Mutating a minibinder against a VOC family protein

The target is a VOC family protein from Actinomycetota.

Target sequence: MTESGTPRPPDVFVVLDALDAARLASFWAKALHYRRLERMEQYEVLAPPEGVAAPVMLLQQVTEPTPGKLRMHLDLHVPDAEAEAHRLVALGATRIGEGTLGEIRWICMSDPEGNVFDLGWQ

Starting binder sequence: SEDEELLKEKRKEFEEKAKRWRKARREGNEEEEKELREELDELETQQRFIAARMYKKMQREREQQQ

Co-folded model of the target and the binder:
């Protein structure tokens, strides 16, 4: 149970595969009026203007399209991903896996039509 | 930073396995292709979450520099 009567939306990261991440980042930065931040390895990072509530976009450099995989992926960061997974299962999602890397944890989910997404902690 | 180094390590591991995955796919080795795809998916997820942690740290540092 949250303290507030108004639940807060998750922090949303939109991850889009790109064969030329730098070029696609130039396009999307101009299209969205987003700021380009310093690149993080294979990720070009686009953020909204300061003070604007909108998703971060990561352009992931890939060498070829991966068949059968969504080119766009949602990562949802919430205060309590275990509780959120329970809530989403009640809404029709399926918990399909989980993983860890050191202190980082995530829960793998699919929506009612089999689209995969991941939950993480804030 | 520690996260920059970790991301570099995971990227290298991903690239090595991606080469093997492409070879398995070209050769029609469906069993190896599926195994490597699962490993690549796990590594991709790890990298996305490392990158998210790096972004969050950068965002906190900006907010503290009012």
């Amino acid at each position: 149970m949250t303290e507030s009567g108004t639940p807060r939306p998750p922090d949303v990261f939109v991850v889009l595969d790109a064969l030329d991440a730098a070029r696609l980042a130039s396009f999307w930065a101009k299209a969205l009026h987003y700021r380009r931040l310093e690149r993080m390895e294979q990720y070009e990072v686009l953020a909204p203007p300061e003070g604007v509530a909108a998703p971060v976009m990561l352009l992931q450099q890939v060498t070829e399209p991966t068949p059968g995989k969504l080119r766009m992926h949602l990562d949802l960061h919430v205060p309590d991903a275990e509780a959120e997974a329970h809530r989403l299962v009640a809404l029709g999602a399926t918990r399909i896996g989980e993983g860890t890397l050191g202190e980082i944890r995530w829960i793998c989910m699919s929506d009612p039509e089999g689209n995969v997404f991941d939950l993480g902690w804030q | 930073s520690e996260d920059e180094e970790l991301l570099k390590e995971k990227r290298k591991e991903f690239e090595e396995k991606a080469k093997r995955w492409r070879k398995a796919r070209r050769e029609g080795n469906e069993e190896e292709e599926k195994e490597l795809r699962e490993e690549l998916d796990e590594l991709e997820t790890q990298q996305r979450f490392i990158a998210a942690r790096m972004y969050k740290k950068m965002q906190r540092e900006r907010e503290q520099q009012q």

All structures and binding effects described here are inferred by computation, not observed in experiments.

1. Problem: The starting binder is the first reference, the best design so far. In its second helix, T45 rests on target W106, while Q47 hydrogen-bonds to target Q42 and lies against Y43. What follows from T to V at position 45 and Q to W at position 47? Solution: The pair is predicted to be harmful and is dropped. The mutant cannot be placed reliably on the target. Tryptophan may be too bulky here, but the valine could also be responsible.

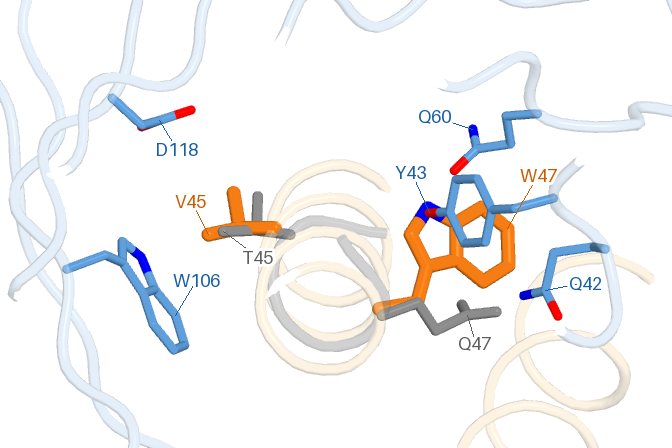
Q to W at position 47 and T to V at position 45 near target Q42, Y43 and W106, with old side chains gray, new ones orange and target residues blue. In every panel, a dashed line is a polar contact in that particular model; a bond that most other predictions lack is treated as absent in the text.

2. Problem: Binder I50 touches target L101, and binder K56 hydrogen-bonds to target H77 and the W121 backbone. How do I to W at position 50 and K to V at position 56 fare? Solution: This mutant is expected to be a much weaker binder, so the reference stays. Its placement is uncertain. Valine cannot make lysine's side-chain hydrogen bonds, and tryptophan may crowd L101.

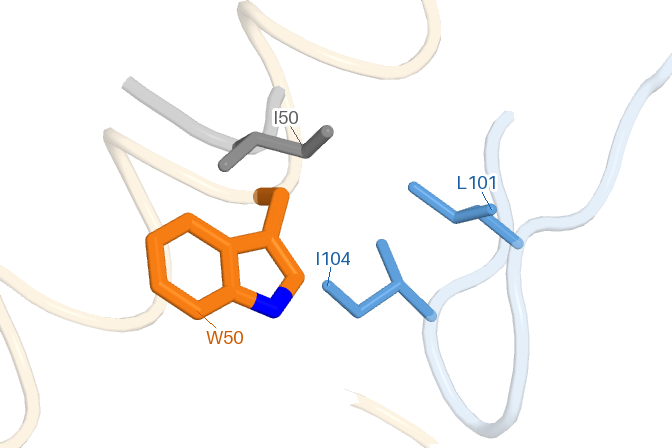
I to W at position 50, beside target L101 and I104.

3. Problem: In the binder's first helix, L7 lies against target M40 and E41. What happens with L to H at position 7, plus Q to L at position 47, the partner of target Q42 and Y43? Solution: The mutations are predicted to be harmless but bring no gain, and are not kept. H7 meets target E41 and Y43, while L47 only grazes Y43. The hydrogen bond to Q42 appears dispensable, unless new contacts, including a salt bridge from binder R22 to target E64, compensate.

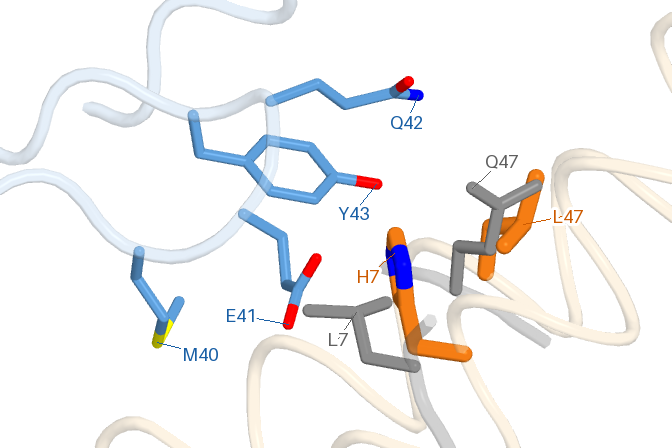
L to H at position 7 and Q to L at position 47, with target M40, E41, Q42 and Y43.

4. Problem: Binder Q46 contacts target L101 and W106. Binder F49 spreads across target D75, H77, I104, W106 and D118 to G120. What comes of Q to L at position 46 with F to M at position 49? Solution: A stronger binder is expected, and it becomes the reference. L46 adds target I104 to its contacts, while M49 keeps only H77, I104 and W106. Leucine plausibly suits this hydrophobic patch, and methionine may avoid pressing a ring against the aspartates, though their contributions cannot be separated.

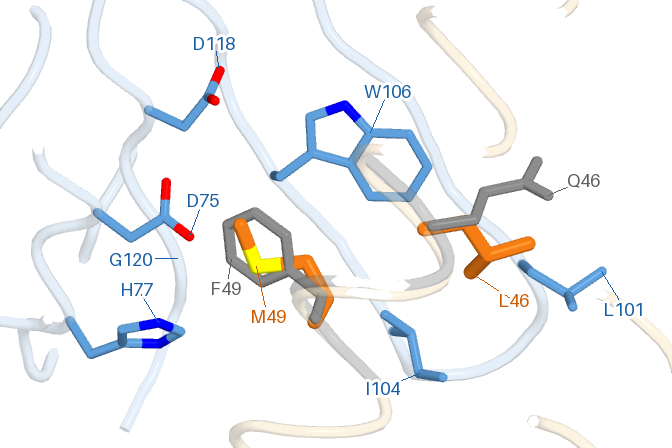
F to M at position 49 and Q to L at position 46, among target D75, H77, L101, I104, W106 and D118.

5. Problem: Binder A52 sits on target F13. Binder R62 forms a salt bridge with target E50 but is near the like charge of R35. What is the effect of A to E at position 52 and R to L at position 62? Solution: The combination is predicted to be harmful and is discarded. No dependable bound structure emerges. Burying a carboxylate beside F13 could be costly, as could losing the salt bridge.

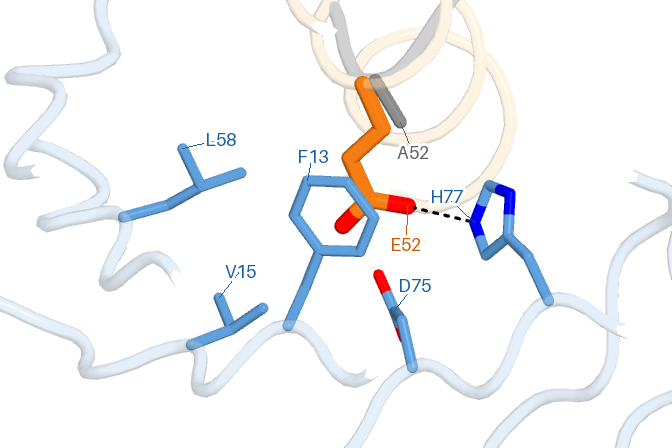
A to E at position 52, near target F13, V15, D75 and H77.

6. Problem: Binder Y55 nestles among target F13, L37, A47 and V56. How does Y to M at position 55 change things? Solution: The mutant is expected to be a weaker binder, and tyrosine stays. M55 retains target F13 and V56 but trades L37 and A47 for M40 and V45. A broad, rigid ring probably fills this hydrophobic surface better than a flexible chain.

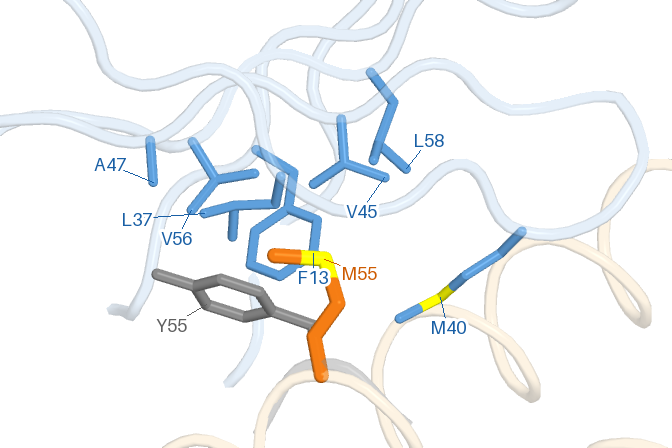
Y to M at position 55, with target F13, L37, M40, V45, A47 and V56.

7. Problem: Binder K56 lies along target H77, hydrogen-bonding to it and to the W121 backbone. What does K to P at position 56 do? Solution: Proline is predicted to be harmful and is not adopted. It makes no lasting contact with the target. Losing lysine's interactions is a likely cause, and proline, lacking a backbone NH, may also distort the helix.

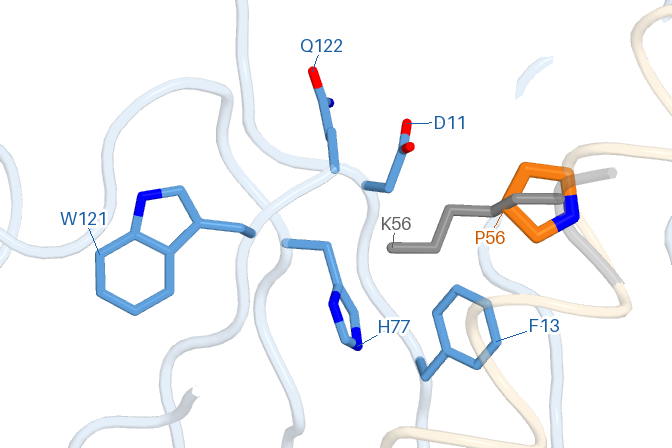
K to P at position 56, near target F13, H77 and W121.

8. Problem: Binder R11 touches target Q42 and forms a salt bridge with E41, though it lies near R39. Binder R22 just brushes target E64. What results from R to N at both positions 11 and 22? Solution: The prediction is a much weaker binder, leaving the reference unchanged. With no trustworthy placement, the cause is unclear. Removing two positive charges may reduce attraction to the acidic target, and asparagine tends to destabilize helices.

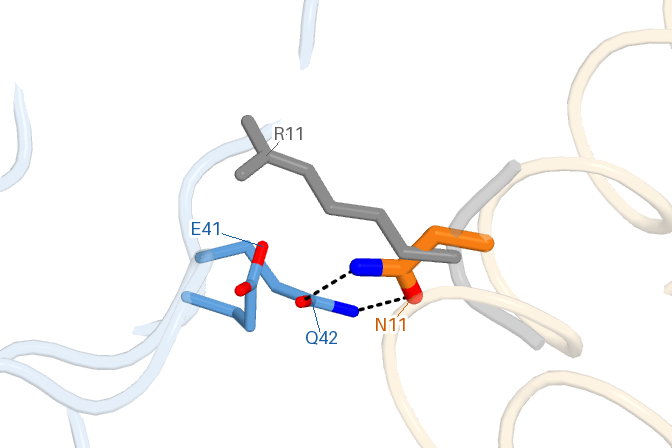
R to N at position 11, beside target E41 and Q42.

9. Problem: Binder E44 hydrogen-bonds to target Q60 and pairs with K69, but sits close to the negative D17. How does E to D at position 44 fare? Solution: This mutation is predicted to be helpful and enters the reference. D44 keeps both polar interactions and is no longer close to target D17, so the shorter chain probably eases repulsion. Binder W21 also gains contact with target P67, and binder R37 hydrogen-bonds to that proline's backbone.

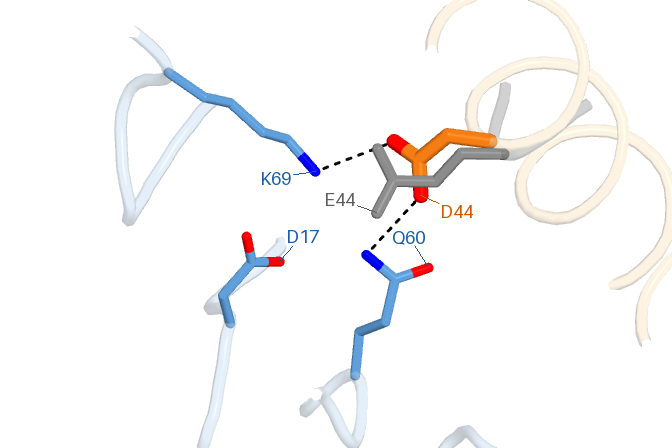
E to D at position 44, with target D17, Q60 and K69.

10. Problem: Binder R11 still pairs with target E41 and touches Q42, while binder Q47 contacts target Q42 and Y43. What follows from R to H at position 11 and Q to S at position 47? Solution: The mutant is expected to be a stronger binder and takes over as the reference. H11 touches only target Q42, and S47 only Y43. A salt bridge and a hydrogen bond disappear, so the contacts do not explain the gain. Smaller side chains may simply fit more easily.

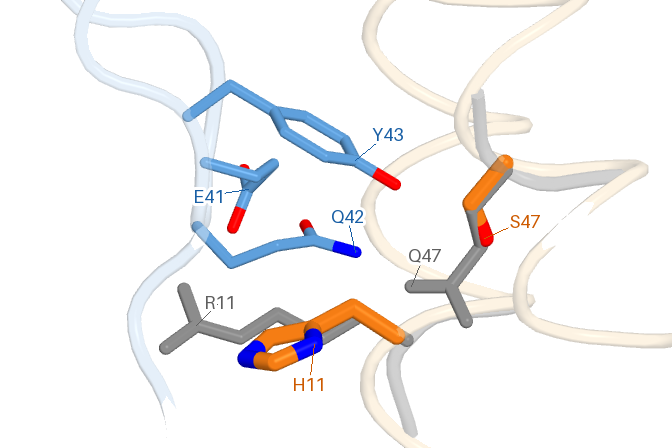
R to H at position 11 and Q to S at position 47, near target E41, Q42 and Y43.

11. Problem: Binder K34 has no regular target partner. Binder K56 touches target F13 and hydrogen-bonds to H77 and W121. What happens with K to A at position 34 and K to F at position 56? Solution: Together they are predicted to be helpful, and both carry forward. A34 stays off the target, while F56 lies against target D11, F13, H77 and Q122. Aromatic packing may more than replace the hydrogen bonds, although alanine could contribute by stabilizing the helix.

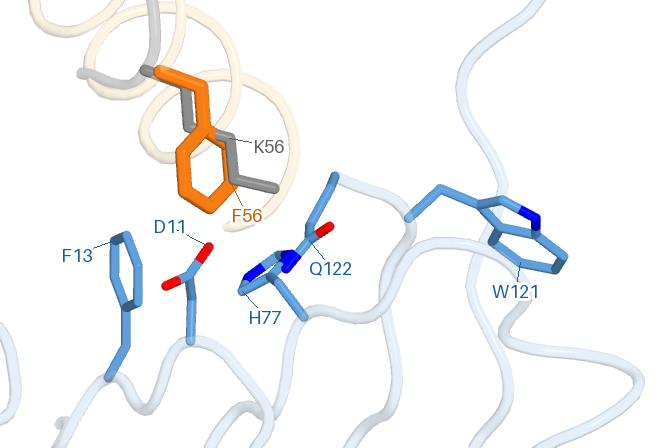
K to F at position 56, among target D11, F13, H77, W121 and Q122.

12. Problem: Binder A52 now touches target F13 and H77, and binder R62 still pairs with target E50. What comes of A to W at position 52 and R to E at position 62? Solution: A weaker binder is expected, so the reference stands. W52 adds target V56, L58 and a hydrogen bond to D75, but binder M49 loses target H77, and E62 finds no stable partner. The large ring may displace its neighbor, and the lost salt bridge may also matter.

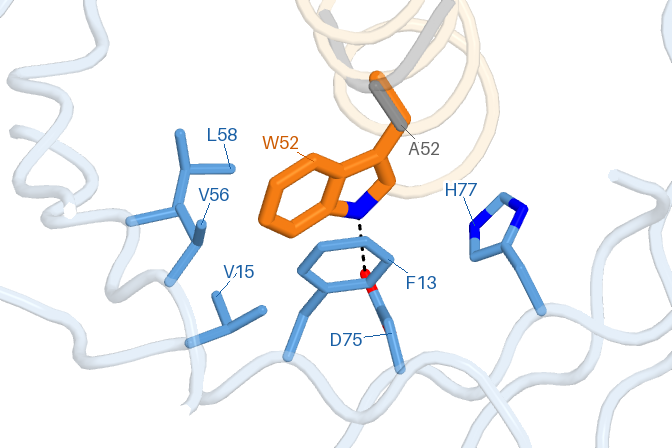
A to W at position 52, with target F13, V56, L58, D75 and H77.

13. Problem: From the same contacts, binder A52 on target F13 and H77 and binder R62 with target E50, what do A to L at position 52 and R to A at position 62 achieve? Solution: They are predicted to be very harmful and are dropped. L52 additionally reaches target L58 and D75, while A62 disengages. Crowding is plausible, but size alone cannot explain why this pair fares worse than the one with tryptophan. Every mutant at position 52 also removes R62, so the blame remains unassigned.

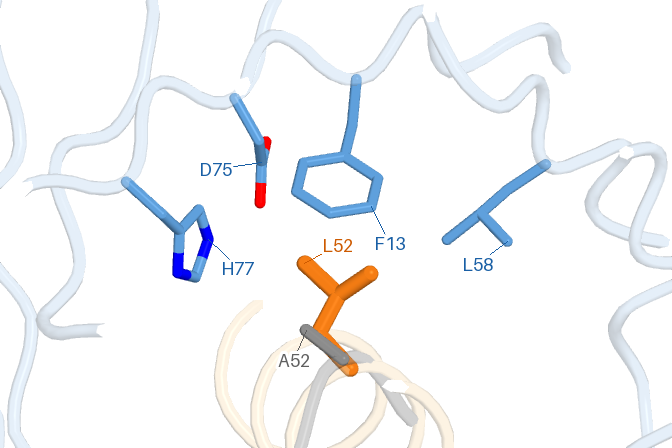
A to L at position 52, with target F13, L58, D75 and H77.

14. Problem: Binder R48 lies against target V15, hydrogen-bonds to Y43 and H73, and forms salt bridges with D75 and D118. Binder F56 covers target D11, F13, H77 and Q122. How do R to H at position 48 and F to L at position 56 fare? Solution: This is expected to be a far weaker binder, and neither mutation is kept. Its position on the target is unresolved. Histidine may fit the polar pocket poorly, while leucine gives up the aromatic face.

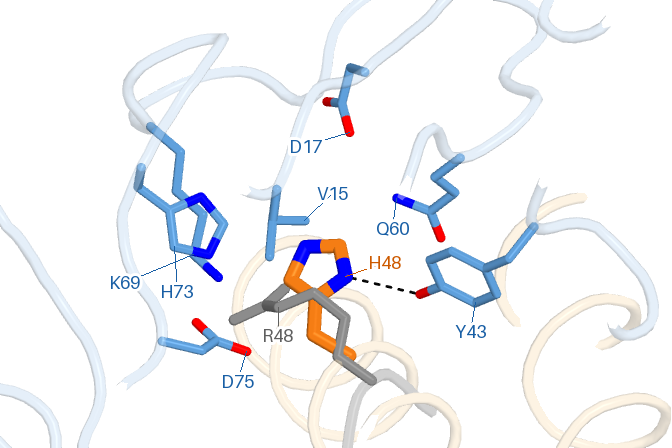
R to H at position 48, near target V15, Y43, H73 and D75.

15. Problem: Binder K8 touches target E41, and binder R48 bridges to target D75 and D118. What is the effect of K to R at position 8 and R to Q at position 48? Solution: The pair is predicted to be harmless, with no advantage, so the reference holds. R8 forms a salt bridge with target E41. Q48 loses both of arginine's bridges but keeps target V15, Y43 and H73 and adds a hydrogen bond to Q60. A flexible, neutral hydrogen-bonding residue may suffice, or R8 may offset a loss.

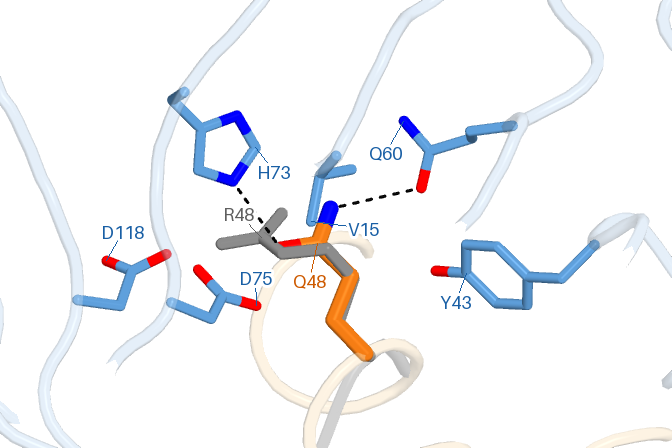
R to Q at position 48, with target V15, Y43, Q60, H73, D75 and D118.

16. Problem: Binder R37 hydrogen-bonds to the backbone of target P67. What does R to A at position 37 do? Solution: This single mutation is predicted to be very harmful, and arginine is retained. A37 has no persistent target contact, and the salt bridge from binder D44 to target K69 also vanishes. Arginine probably holds this target loop where both interactions can form.

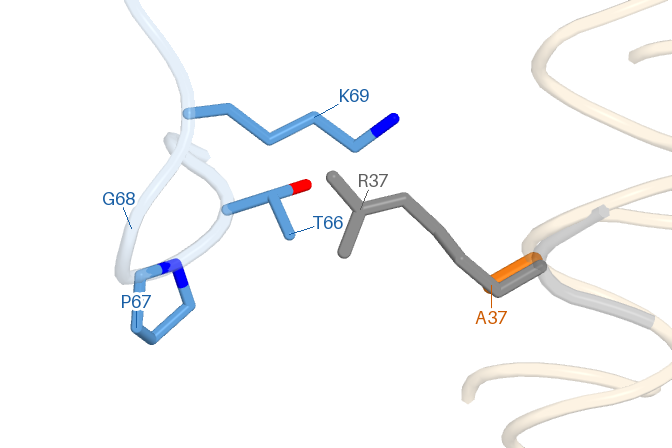
R to A at position 37, beside the target loop from T66 to K69.

17. Problem: Binder L7 rests on target M40 and E41, and binder R22 skims target E64. What results from L to F at position 7 and R to T at position 22? Solution: The mutant is expected to be a much weaker binder and is set aside. T22 leaves the target, and F7 reaches target Y43. That tyrosine gains a backbone hydrogen bond with binder D44 but loses one with binder R48, along with its contact with binder A51. The ring may disturb packing around Y43, though losing R22 could also contribute.

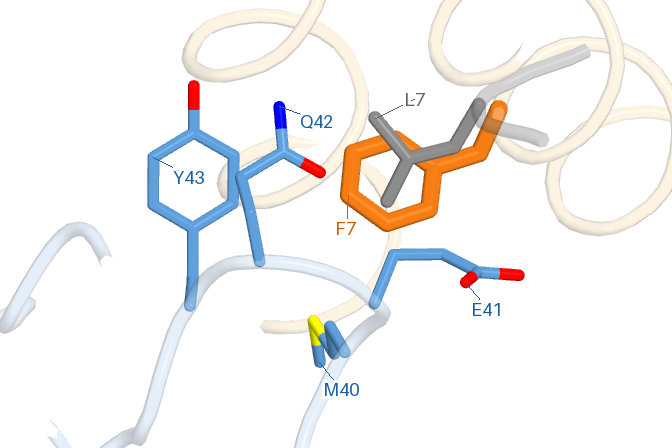
L to F at position 7, with target M40, E41, Q42 and Y43.

The best design overall is mutant 11, which combines the mutations from mutants 4, 9, 10 and 11. It is expected to be a far stronger binder than the start, and its interface is predicted with confidence.

Final binder sequence: SEDEELLKEKHKEFEEKAKRWRKARREGNEEEEAELREELDELDTLSRMIAARMYFKMQREREQQQ

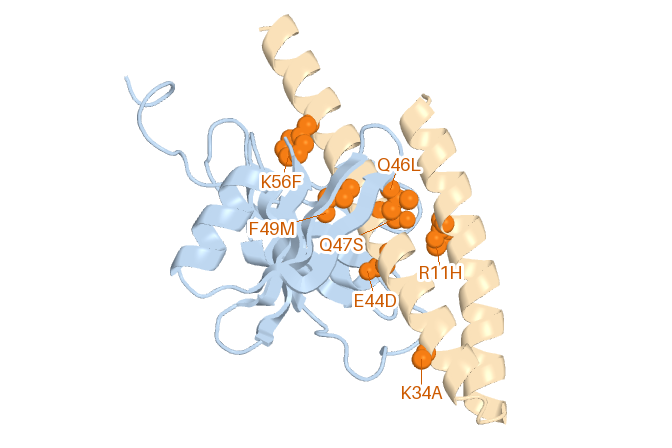
The final complex, with the target pale blue, the binder pale orange and side chains that differ from the start as orange spheres.

The predictions favor an interface carried mainly by the binder's second helix. Hydrophobic residues suit binder positions 46 and 49, with leucine and methionine over target L101, I104 and W106. Aromatic rings are favored at 55 and 56, around target F13. Among the polar contacts, single mutations support arginine at 37 for the target P67 backbone and a short acid at 44 for target Q60 and K69. Position 48 appears to need a flexible hydrogen-bonding side chain near target H73, either arginine or possibly glutamine.

On evidence from paired mutations only, the predictions also favor leucine at binder position 7, histidine at 11, serine at 47, isoleucine at 50 and alanine at 52, with arginine retained at 22 and 62. They argue against proline at 56, methionine at 55, alanine at 37 and, less certainly, added bulk near target Y43 or at binder position 52, where extra contacts bring no predicted gain.